A minibinder against a bacterial flavodoxin-like fold protein

A tryptophan on a loop, right beside an aspartate, was the most distinctive residue of this site on a bacterial flavodoxin-like fold domain-containing protein. Around it lay strands and helices rich in hydrophobic side chains. Binding was never measured: every structure and effect described here came from computational prediction.

The target sequence: MARQFAAADTIVIAAPYWDLSFPAMVKQYLEFINVVGITFEYTDDGIPRGLCKANKLYYVMTAGGNFVPEDFGYGYVKTLCQSFYGIKDVELISATGLDVYGADVSLILNEAVNKIK

The starting binder, 66 residues long: GLLATLLYEVRRMQRNRTPLPPLRPSDRFVIEKGEVRVEILVFGNYFVIAFVKASSEAADRFLRHD

This is the structural model for those sequences.
Amino acid sequence: MARQFAAADTIVIAAPYWDLSFPAMVKQYLEFINVVGITFEYTDDGIPRGLCKANKLYYVMTAGGNFVPEDFGYGYVKTLCQSFYGIKDVELISATGLDVYGADVSLILNEAVNKIK
Amino acid sequence: GLLATLLYEVRRMQRNRTPLPPLRPSDRFVIEKGEVRVEILVFGNYFVIAFVKASSEAADRFLRHD
Repeated sequence: MARQFAAADTIVIAAPYWDLSFPAMVKQYLEFINVVGITFEYTDDGIPRGLCKANKLYYVMTAGGNFVPEDFGYGYVKTLCQSFYGIKDVELISATGLDVYGADVSLILNEAVNKIK
Repeated sequence: GLLATLLYEVRRMQRNRTPLPPLRPSDRFVIEKGEVRVEILVFGNYFVIAFVKASSEAADRFLRHD
């Protein structure tokens, strides 16, 4: 898992927004790929330095509610990428409010798709 | 393109939360188109990860538009 992650030129992670964050299996995956000497290393000063080839990661998510702070799912992955993996360019693709009473789900999703272009 | 496809797939996953199984891909796909190769791992209803092998321009074109 870690060598495949480190060798990619671009990465896409797609996960639902649950309980302020991503699903627990994403964290389990991240723990399996956080391998010193494969995805990152430590400098002599104990600062992480990236070993991943990728310069870009996309994080794709949907959320049911309108209260969707970005810090604890997408933001966690972004910080890990930038601080450990050396993946500088991390972009969020999202659609929120999809389960709110009266939401036009198709319209919300189509508008999110249009912003990708 | 792939980003839009994954947005709709994640919406489906969001609605279908289940107890956490052992970490193992439930599906694997490979897409090859011109200078782009993508390997996709699906982890049940929890997340999808895609590994793109391509130049930045080819990846962007494939992921956003194609």

The binder's third strand paired with the target's backbone from D9 to A14. Its first helix ran from target V113 toward that tryptophan, W18, and its second helix lay near target Y58. Each variant was made from the best design so far, the current lead, and compared with it. Substituted positions always belong to the binder.

Variant 1 changed E to D at position 39 and K to R at position 53. The glutamate had hydrogen-bonded to target Q4. The lysine had bonded to the backbone of target A7 and formed a salt bridge with D9, close to the target's own K53. The pair was predicted to be tolerated, and the starting design remained the lead. D39 only grazed Q4, and R53 rested on A8 without the lysine's bonds, suggesting that these polar links were dispensable.

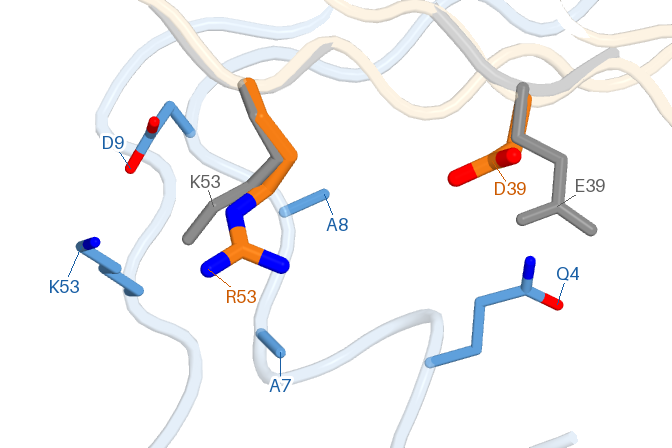
E to D at position 39 and K to R at position 53 near target Q4, A7, A8, D9 and K53, with old side chains gray, new ones orange and target residues blue. Dashes in these pictures mark polar contacts in a single prediction; the text follows the consensus of the predictions, so the two can differ.

Variant 2 enlarged two third-strand residues, A to L at position 50 and V to I at position 52. They had paired with the target's backbone and packed on V12 and T10, respectively. This variant came out ahead in the prediction and became the current lead. Both kept their partners, and binder S56 gained a hydrogen bond to target N55. Fuller hydrophobic packing may have helped, though neither substitution was tested alone.

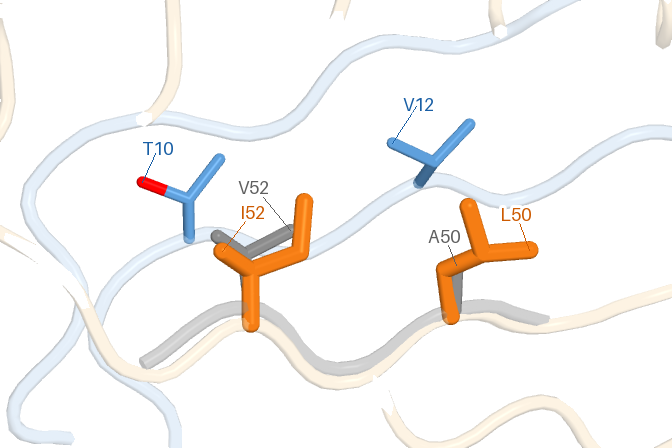
A to L at position 50 and V to I at position 52, with target T10 and V12.

Variant 3 combined L to A at position 50 with A to Y at position 54. The leucine had packed on target V12, and the alanine's backbone had bonded to target D9. The result was a poorer predicted binder, which was set aside. Backbone bonds survived, but A50 no longer packed on V12. Y54 leaned on D9, whose salt bridge to binder K53 disappeared, so the ring may have crowded that end of the strand.

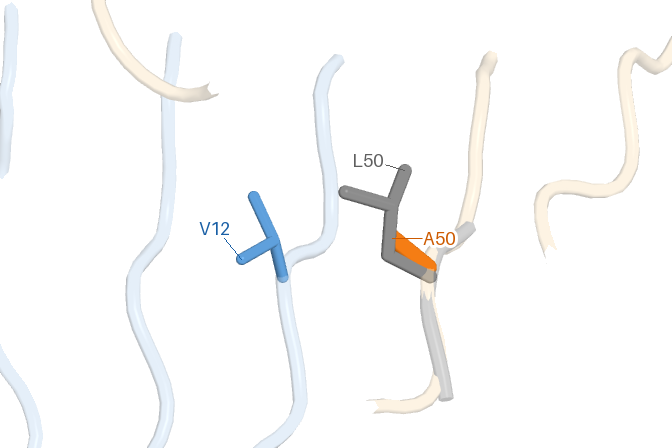
L to A at position 50, with target V12.

Variant 4 made three substitutions: Y to H at position 46, L to A at position 50, and K to R at position 53. The tyrosine had touched target W18, P23 and M25, the leucine V12, and the lysine A7 and D9. Together they gave a predicted gain, and all three were carried forward. H46 kept the tyrosine's partners, R53 bonded to the A7 backbone, and A50 retained just its backbone pairing. Credit could not be divided, but leucine at position 50 was evidently not essential.

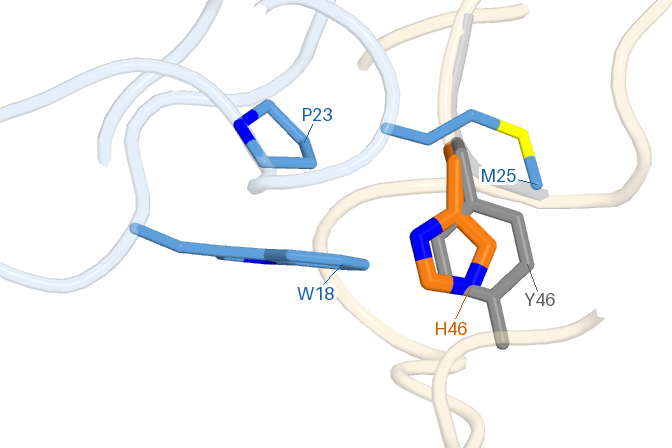
Y to H at position 46, with target W18, P23 and M25.

Variant 5 changed L to V at position 3 and R to N at position 17. The leucine had nestled among target V12, Y58 and I116, while the arginine had lain on W18 and formed a salt bridge with D19. A large predicted loss followed, and the lead stood. Neither new residue kept a stable contact, and binder H46 left W18. The shorter side chains probably loosened the hold at both ends of the first helix.

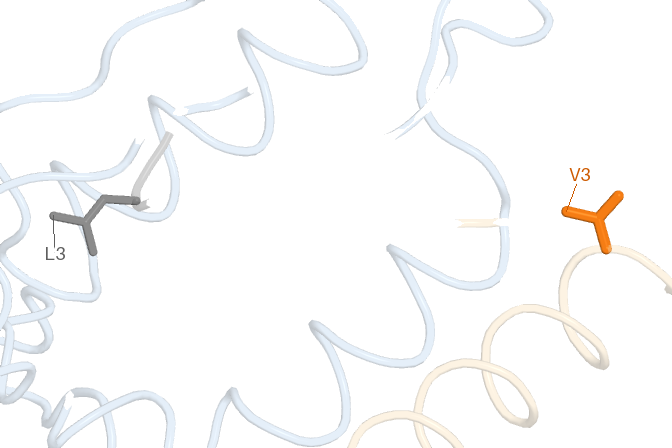
L to V at position 3, with the earlier binder superposed on the new pose.

Variant 6 had a single substitution, K to R at position 33, in the first strand, where the lysine had made no lasting contact with the target. It was predicted to be advantageous and was kept. The arginine made no lasting contact either, so the interface offered no explanation.

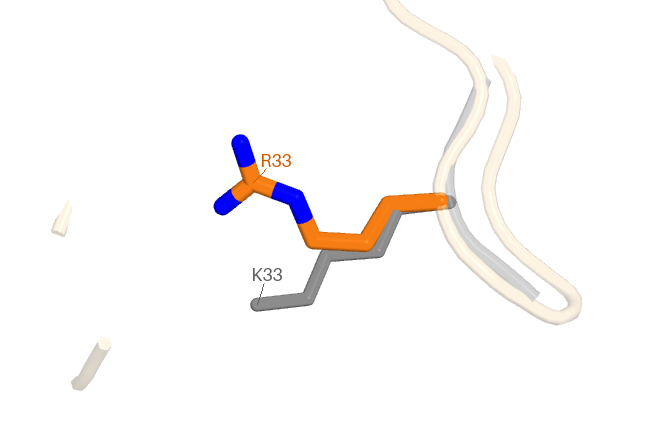
K to R at position 33 of the binder.

Variant 7 changed R to Y at position 15, L to N at position 41, and H to W at position 65. The arginine had brushed target D99, the leucine had brushed Q4, and the histidine had rested on K117. The prediction was essentially unchanged, as was the lead. Y15 packed on D99 and hydrogen-bonded to it, N41 stayed marginal, and W65 lost hold of the target. Gains and losses at these peripheral positions may have cancelled.

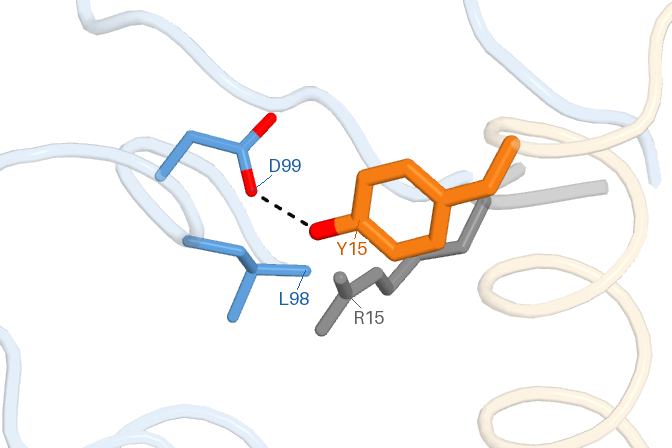
R to Y at position 15, with target L98 and D99.

Variant 8 changed R to F at position 11 in the first helix. The arginine had packed on target L98, bonded to its backbone and formed a salt bridge with D99. The swap was predicted to be tolerated but was not adopted. The ring settled against L98, V105 and L109, while binder R15 took over the bond to L98. Hydrophobic packing apparently compensated for the missing charge.

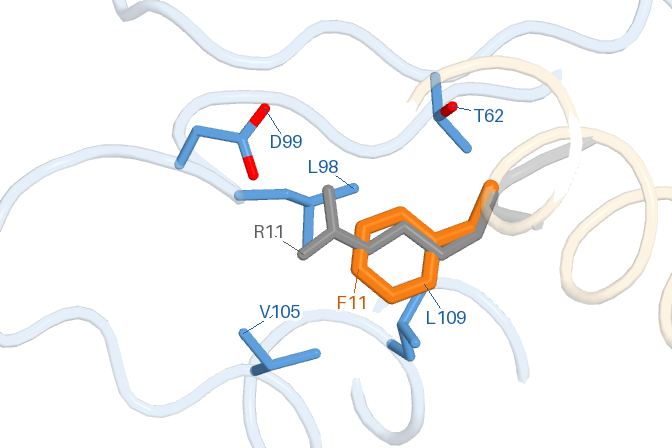
R to F at position 11, with target L98, D99, V105 and L109.

Variant 9 paired L to F at position 41 with A to R at position 54. The leucine had scarcely reached target Q4, and the alanine had bonded to D9 through its backbone. This variant came out level in the prediction, leaving the lead in place. F41 packed on Q4, while R54 kept the backbone bond but formed no salt bridge. The added bulk seemed to offer little net benefit.

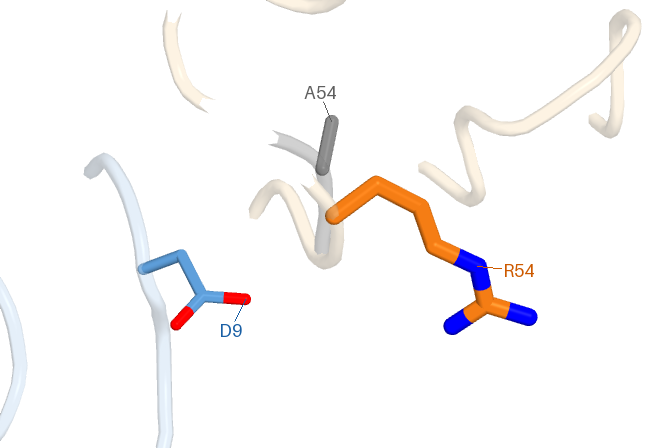
A to R at position 54, with target D9.

Variant 10 changed V to F at position 10, D to N at position 60, and L to Y at position 63. The valine had been enclosed by target A14, A15, P16, M61 and T62. The aspartate had grazed Y58, and the leucine had packed on V12 and Y58. The set was predicted to be severely damaging and was dropped. Y63 bonded to Y58, but F10 and N60 had no stable partners, and binder L7 lost T62 and L109. The ring was plausibly too large for the valine's pocket, though the other substitutions may have contributed.

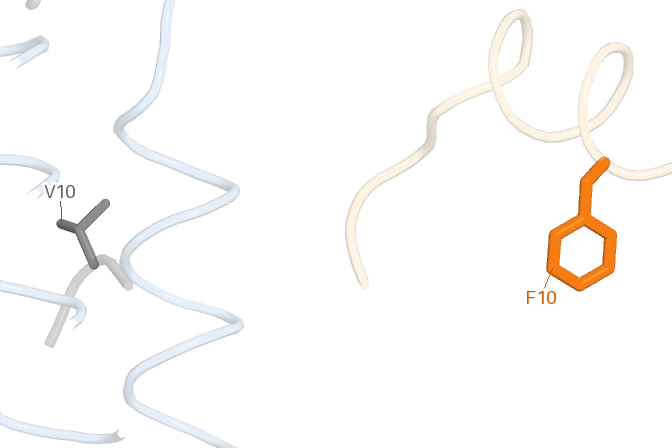
V to F at position 10, with the earlier binder superposed on the new pose.

Variant 11 changed L to Y at position 7, E to I at position 39, and F to Q at position 47. The leucine had touched target V60, T62, S94 and L109, the glutamate Q4, and the phenylalanine A15, M25, V26 and Y29. This was a much poorer predicted binder, so the lead held. Y7 reached more widely and bonded to the S94 backbone, but I39 lost the Q4 bond, Q47 lost A15 and Y29, and binder I49 left F5 and I11. Putting a polar amide into a hydrophobic patch was one likely cost.

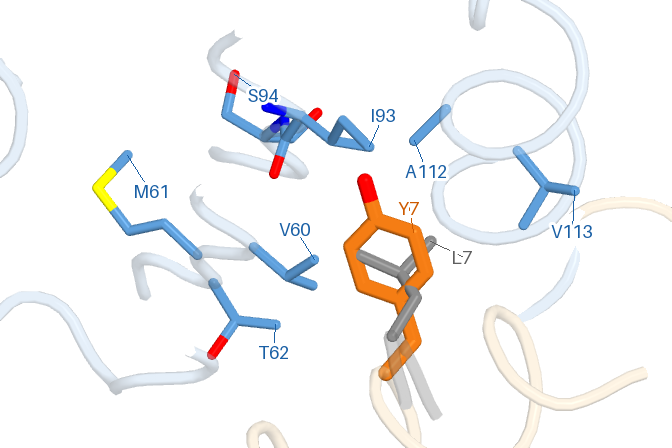
L to Y at position 7, with target V60, T62, I93, S94, A112 and V113.

Variant 12 changed only H to F at position 46, where the histidine had lain against target W18, P23 and M25. It came out far behind in the prediction and was discarded. The phenylalanine touched the same residues, and only the contact between binder L20 and target A24 vanished, which hardly explained so large an effect. Since histidine and the original tyrosine both carry polar groups, this spot may disfavor a wholly nonpolar ring.

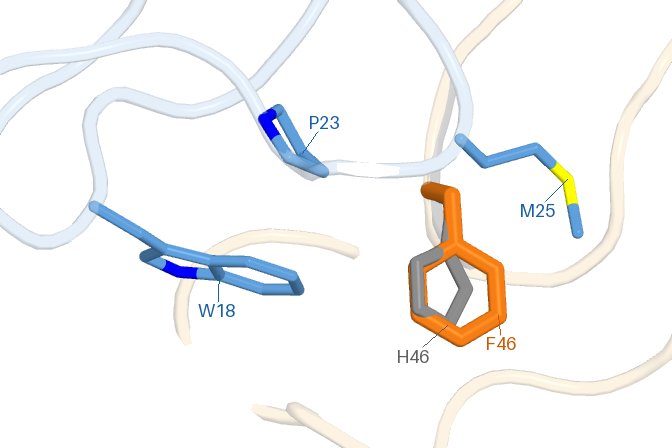
H to F at position 46, with target W18, P23 and M25.

Variant 13 changed L to V at position 23, F to M at position 43, and D to K at position 60. The leucine had covered target M25, Q28, Y29 and F32, the phenylalanine had covered M1, M25 and Y29, and the aspartate had skimmed Y58. The outcome was a predicted loss, and none was kept. V23 and M43 both lost Y29, M43 also lost M1, and K60 remained marginal. Thinner coverage of this hydrophobic helix face was a plausible cause.

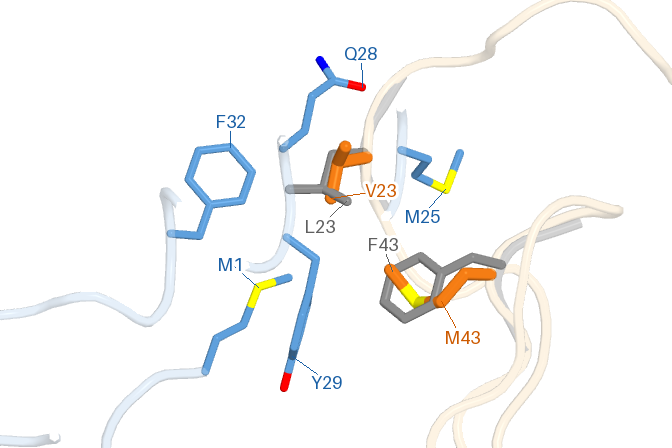
L to V at position 23 and F to M at position 43, with target M1, M25, Q28, Y29 and F32.

Variant 14 changed A to L at position 4, where the alanine had sat against target V113. The substitution was predicted to be damaging and was not retained. The leucine also reached L109 and N110, but binder L3 lost V12, and binder L7 lost T62 and S94. The bulkier side chain probably nudged the first helix out of its seat.

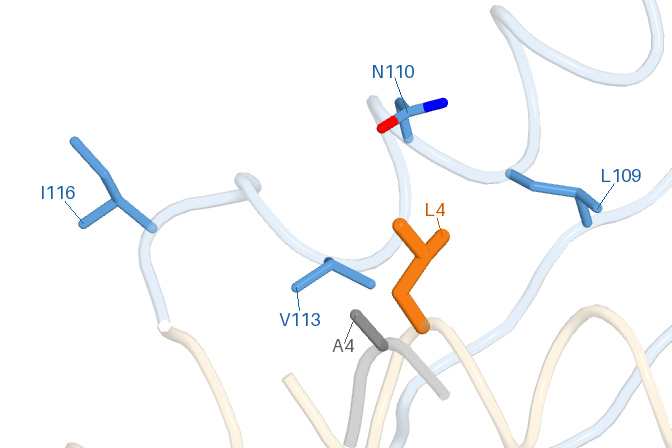
A to L at position 4, with target L109, N110, V113 and I116.

Variant 15 changed V to W at position 48, where the valine had paired with target A14 through its backbone. There was neither a predicted gain nor a loss, and the lead stayed. The tryptophan preserved that pairing without packing on the target, suggesting that the main chain did the work here.

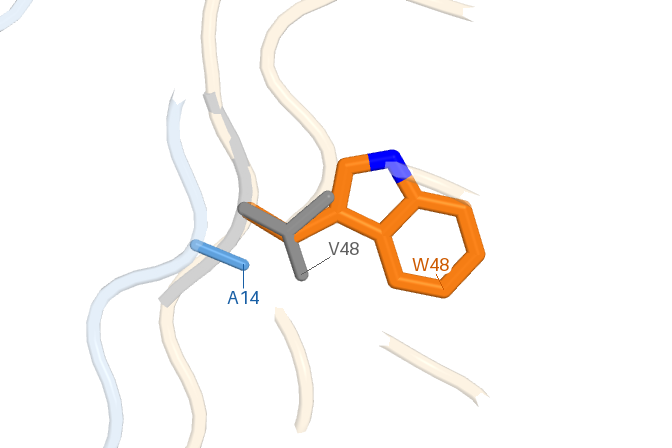
V to W at position 48, with target A14.

Variant 16 changed R to A at position 17, A to M at position 50, and D to S at position 60. The arginine had engaged target W18 and D19, the alanine had paired with V12, and the aspartate had just reached Y58. The prediction put this variant far behind, and it was abandoned. M50 packed on V12 and S60 stayed marginal, but A17 lost both partners and binder Q14 lost its backbone bond to W18. As in variant 5, removing the arginine was a leading suspect, though never an isolated one.

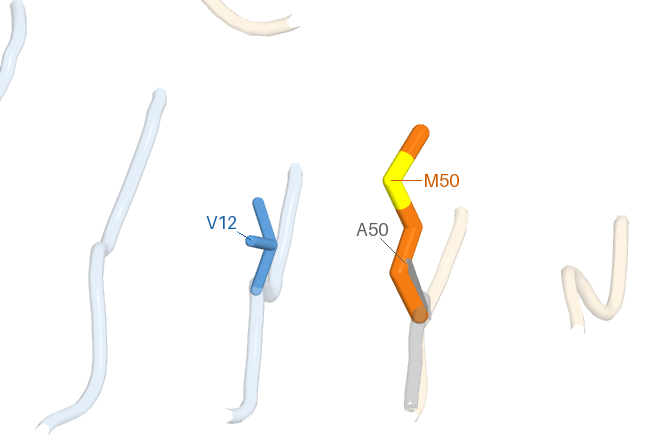
A to M at position 50, with target V12.

Variant 17 changed A to G at position 54, the loop residue whose backbone had bonded to target D9. This was a better predicted binder and took over as the current lead. The bond persisted and no new contact appeared. Glycine may have eased the turn out of the strand, consistent with the lack of improvement in variants carrying tyrosine or arginine here.

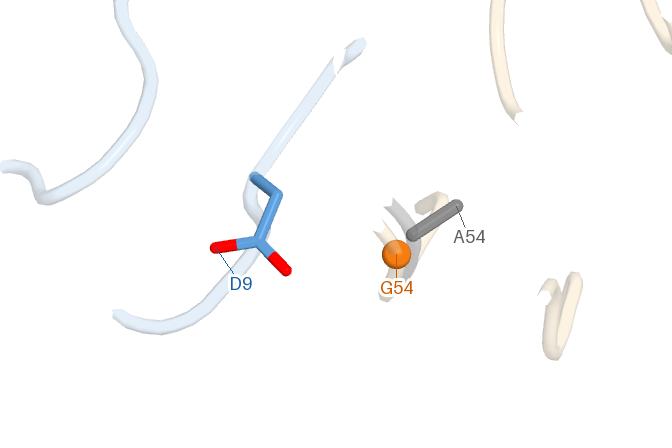
A to G at position 54, with target D9.

Variant 18 changed P to G at position 21, where the proline had packed on target M25. A predicted gain resulted, and the glycine was carried forward. It only grazed M25 and Q28, and binder H46 lost target P23, so the contacts did not explain the gain. A more flexible loop may have settled with less strain.

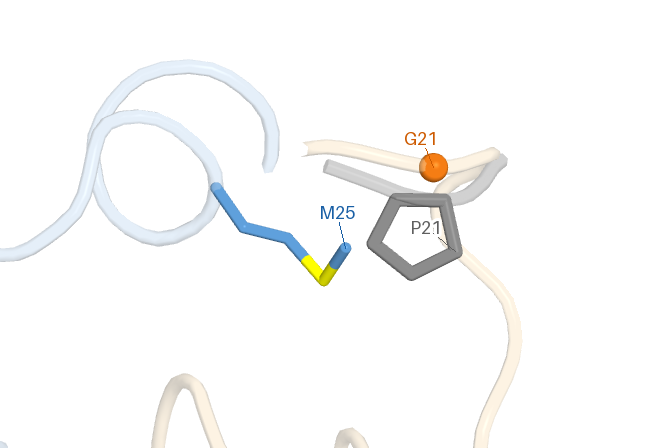
P to G at position 21, with target M25.

Variant 19 changed V to P at position 10, L to K at position 23, and E to D at position 39. The valine had filled the pocket by target P16 and M61, the leucine had spanned M1, M25, Q28, Y29 and F32, and the glutamate had bonded to Q4. The combination was predicted to be heavily damaging and was rejected. P10 lost M61, K23 kept only F32, and D39 lost its bond. Proline within a helix and a charge on a hydrophobic face were both plausible causes, whereas D39 had been tolerated in variant 1.

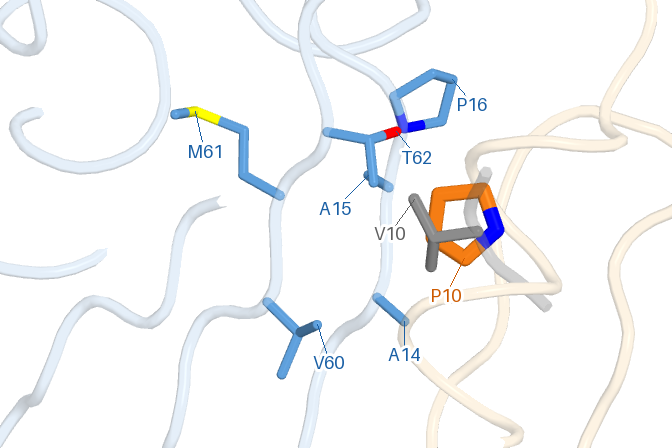
V to P at position 10, with target A14, A15, P16, V60, M61 and T62.

The best design overall was variant 18, a far better predicted binder than the start, with a confidently modelled interface. It differed from the start by G21, R33, H46, I52, R53 and G54.

Its sequence: GLLATLLYEVRRMQRNRTPLGPLRPSDRFVIERGEVRVEILVFGNHFVIAFIRGSSEAADRFLRHD

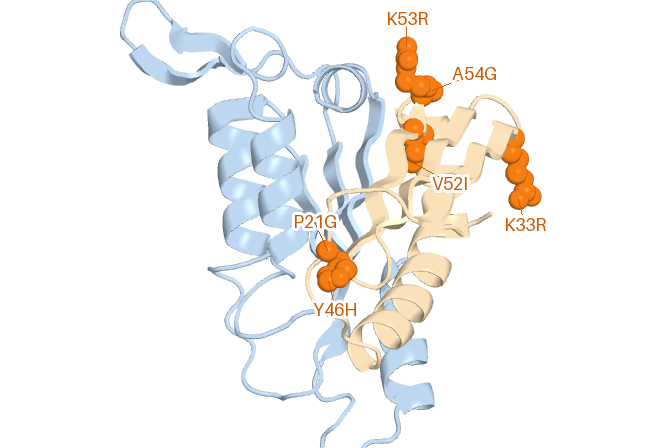
The final complex, with the target pale blue, the binder pale orange and the side chains that differ from the start as orange spheres.

For this target, the predictions favored a binder strand paired along target D9 to A14, with hydrophobic side chains at binder positions 47, 49, 51 and 52. Beside it they favored a closely fitted helix, with leucines at positions 3 and 7, a small alanine at 4 against target V113, and a compact valine at 10 by target P16. Around the target's tryptophan loop, the favored arrangement had binder Q14 hydrogen-bonding, R17 reaching W18 and D19, and histidine at 46. Binder L23 covered the target's helix face from M25 to F32, with F43 alongside. Much of this rested on combined substitutions or on contacts that were never varied.

Glycine was favored at loop positions 21 and 54, and arginine at 33 for no visible reason, while positions 11 and 48 accepted large aromatic rings. The clearest things to avoid in the predictions were extra bulk at position 4 and phenylalanine at 46. Less certainly, they also argued against a ring or proline at 10, shortening 3 or 17, and polar or charged residues at 23 and 47.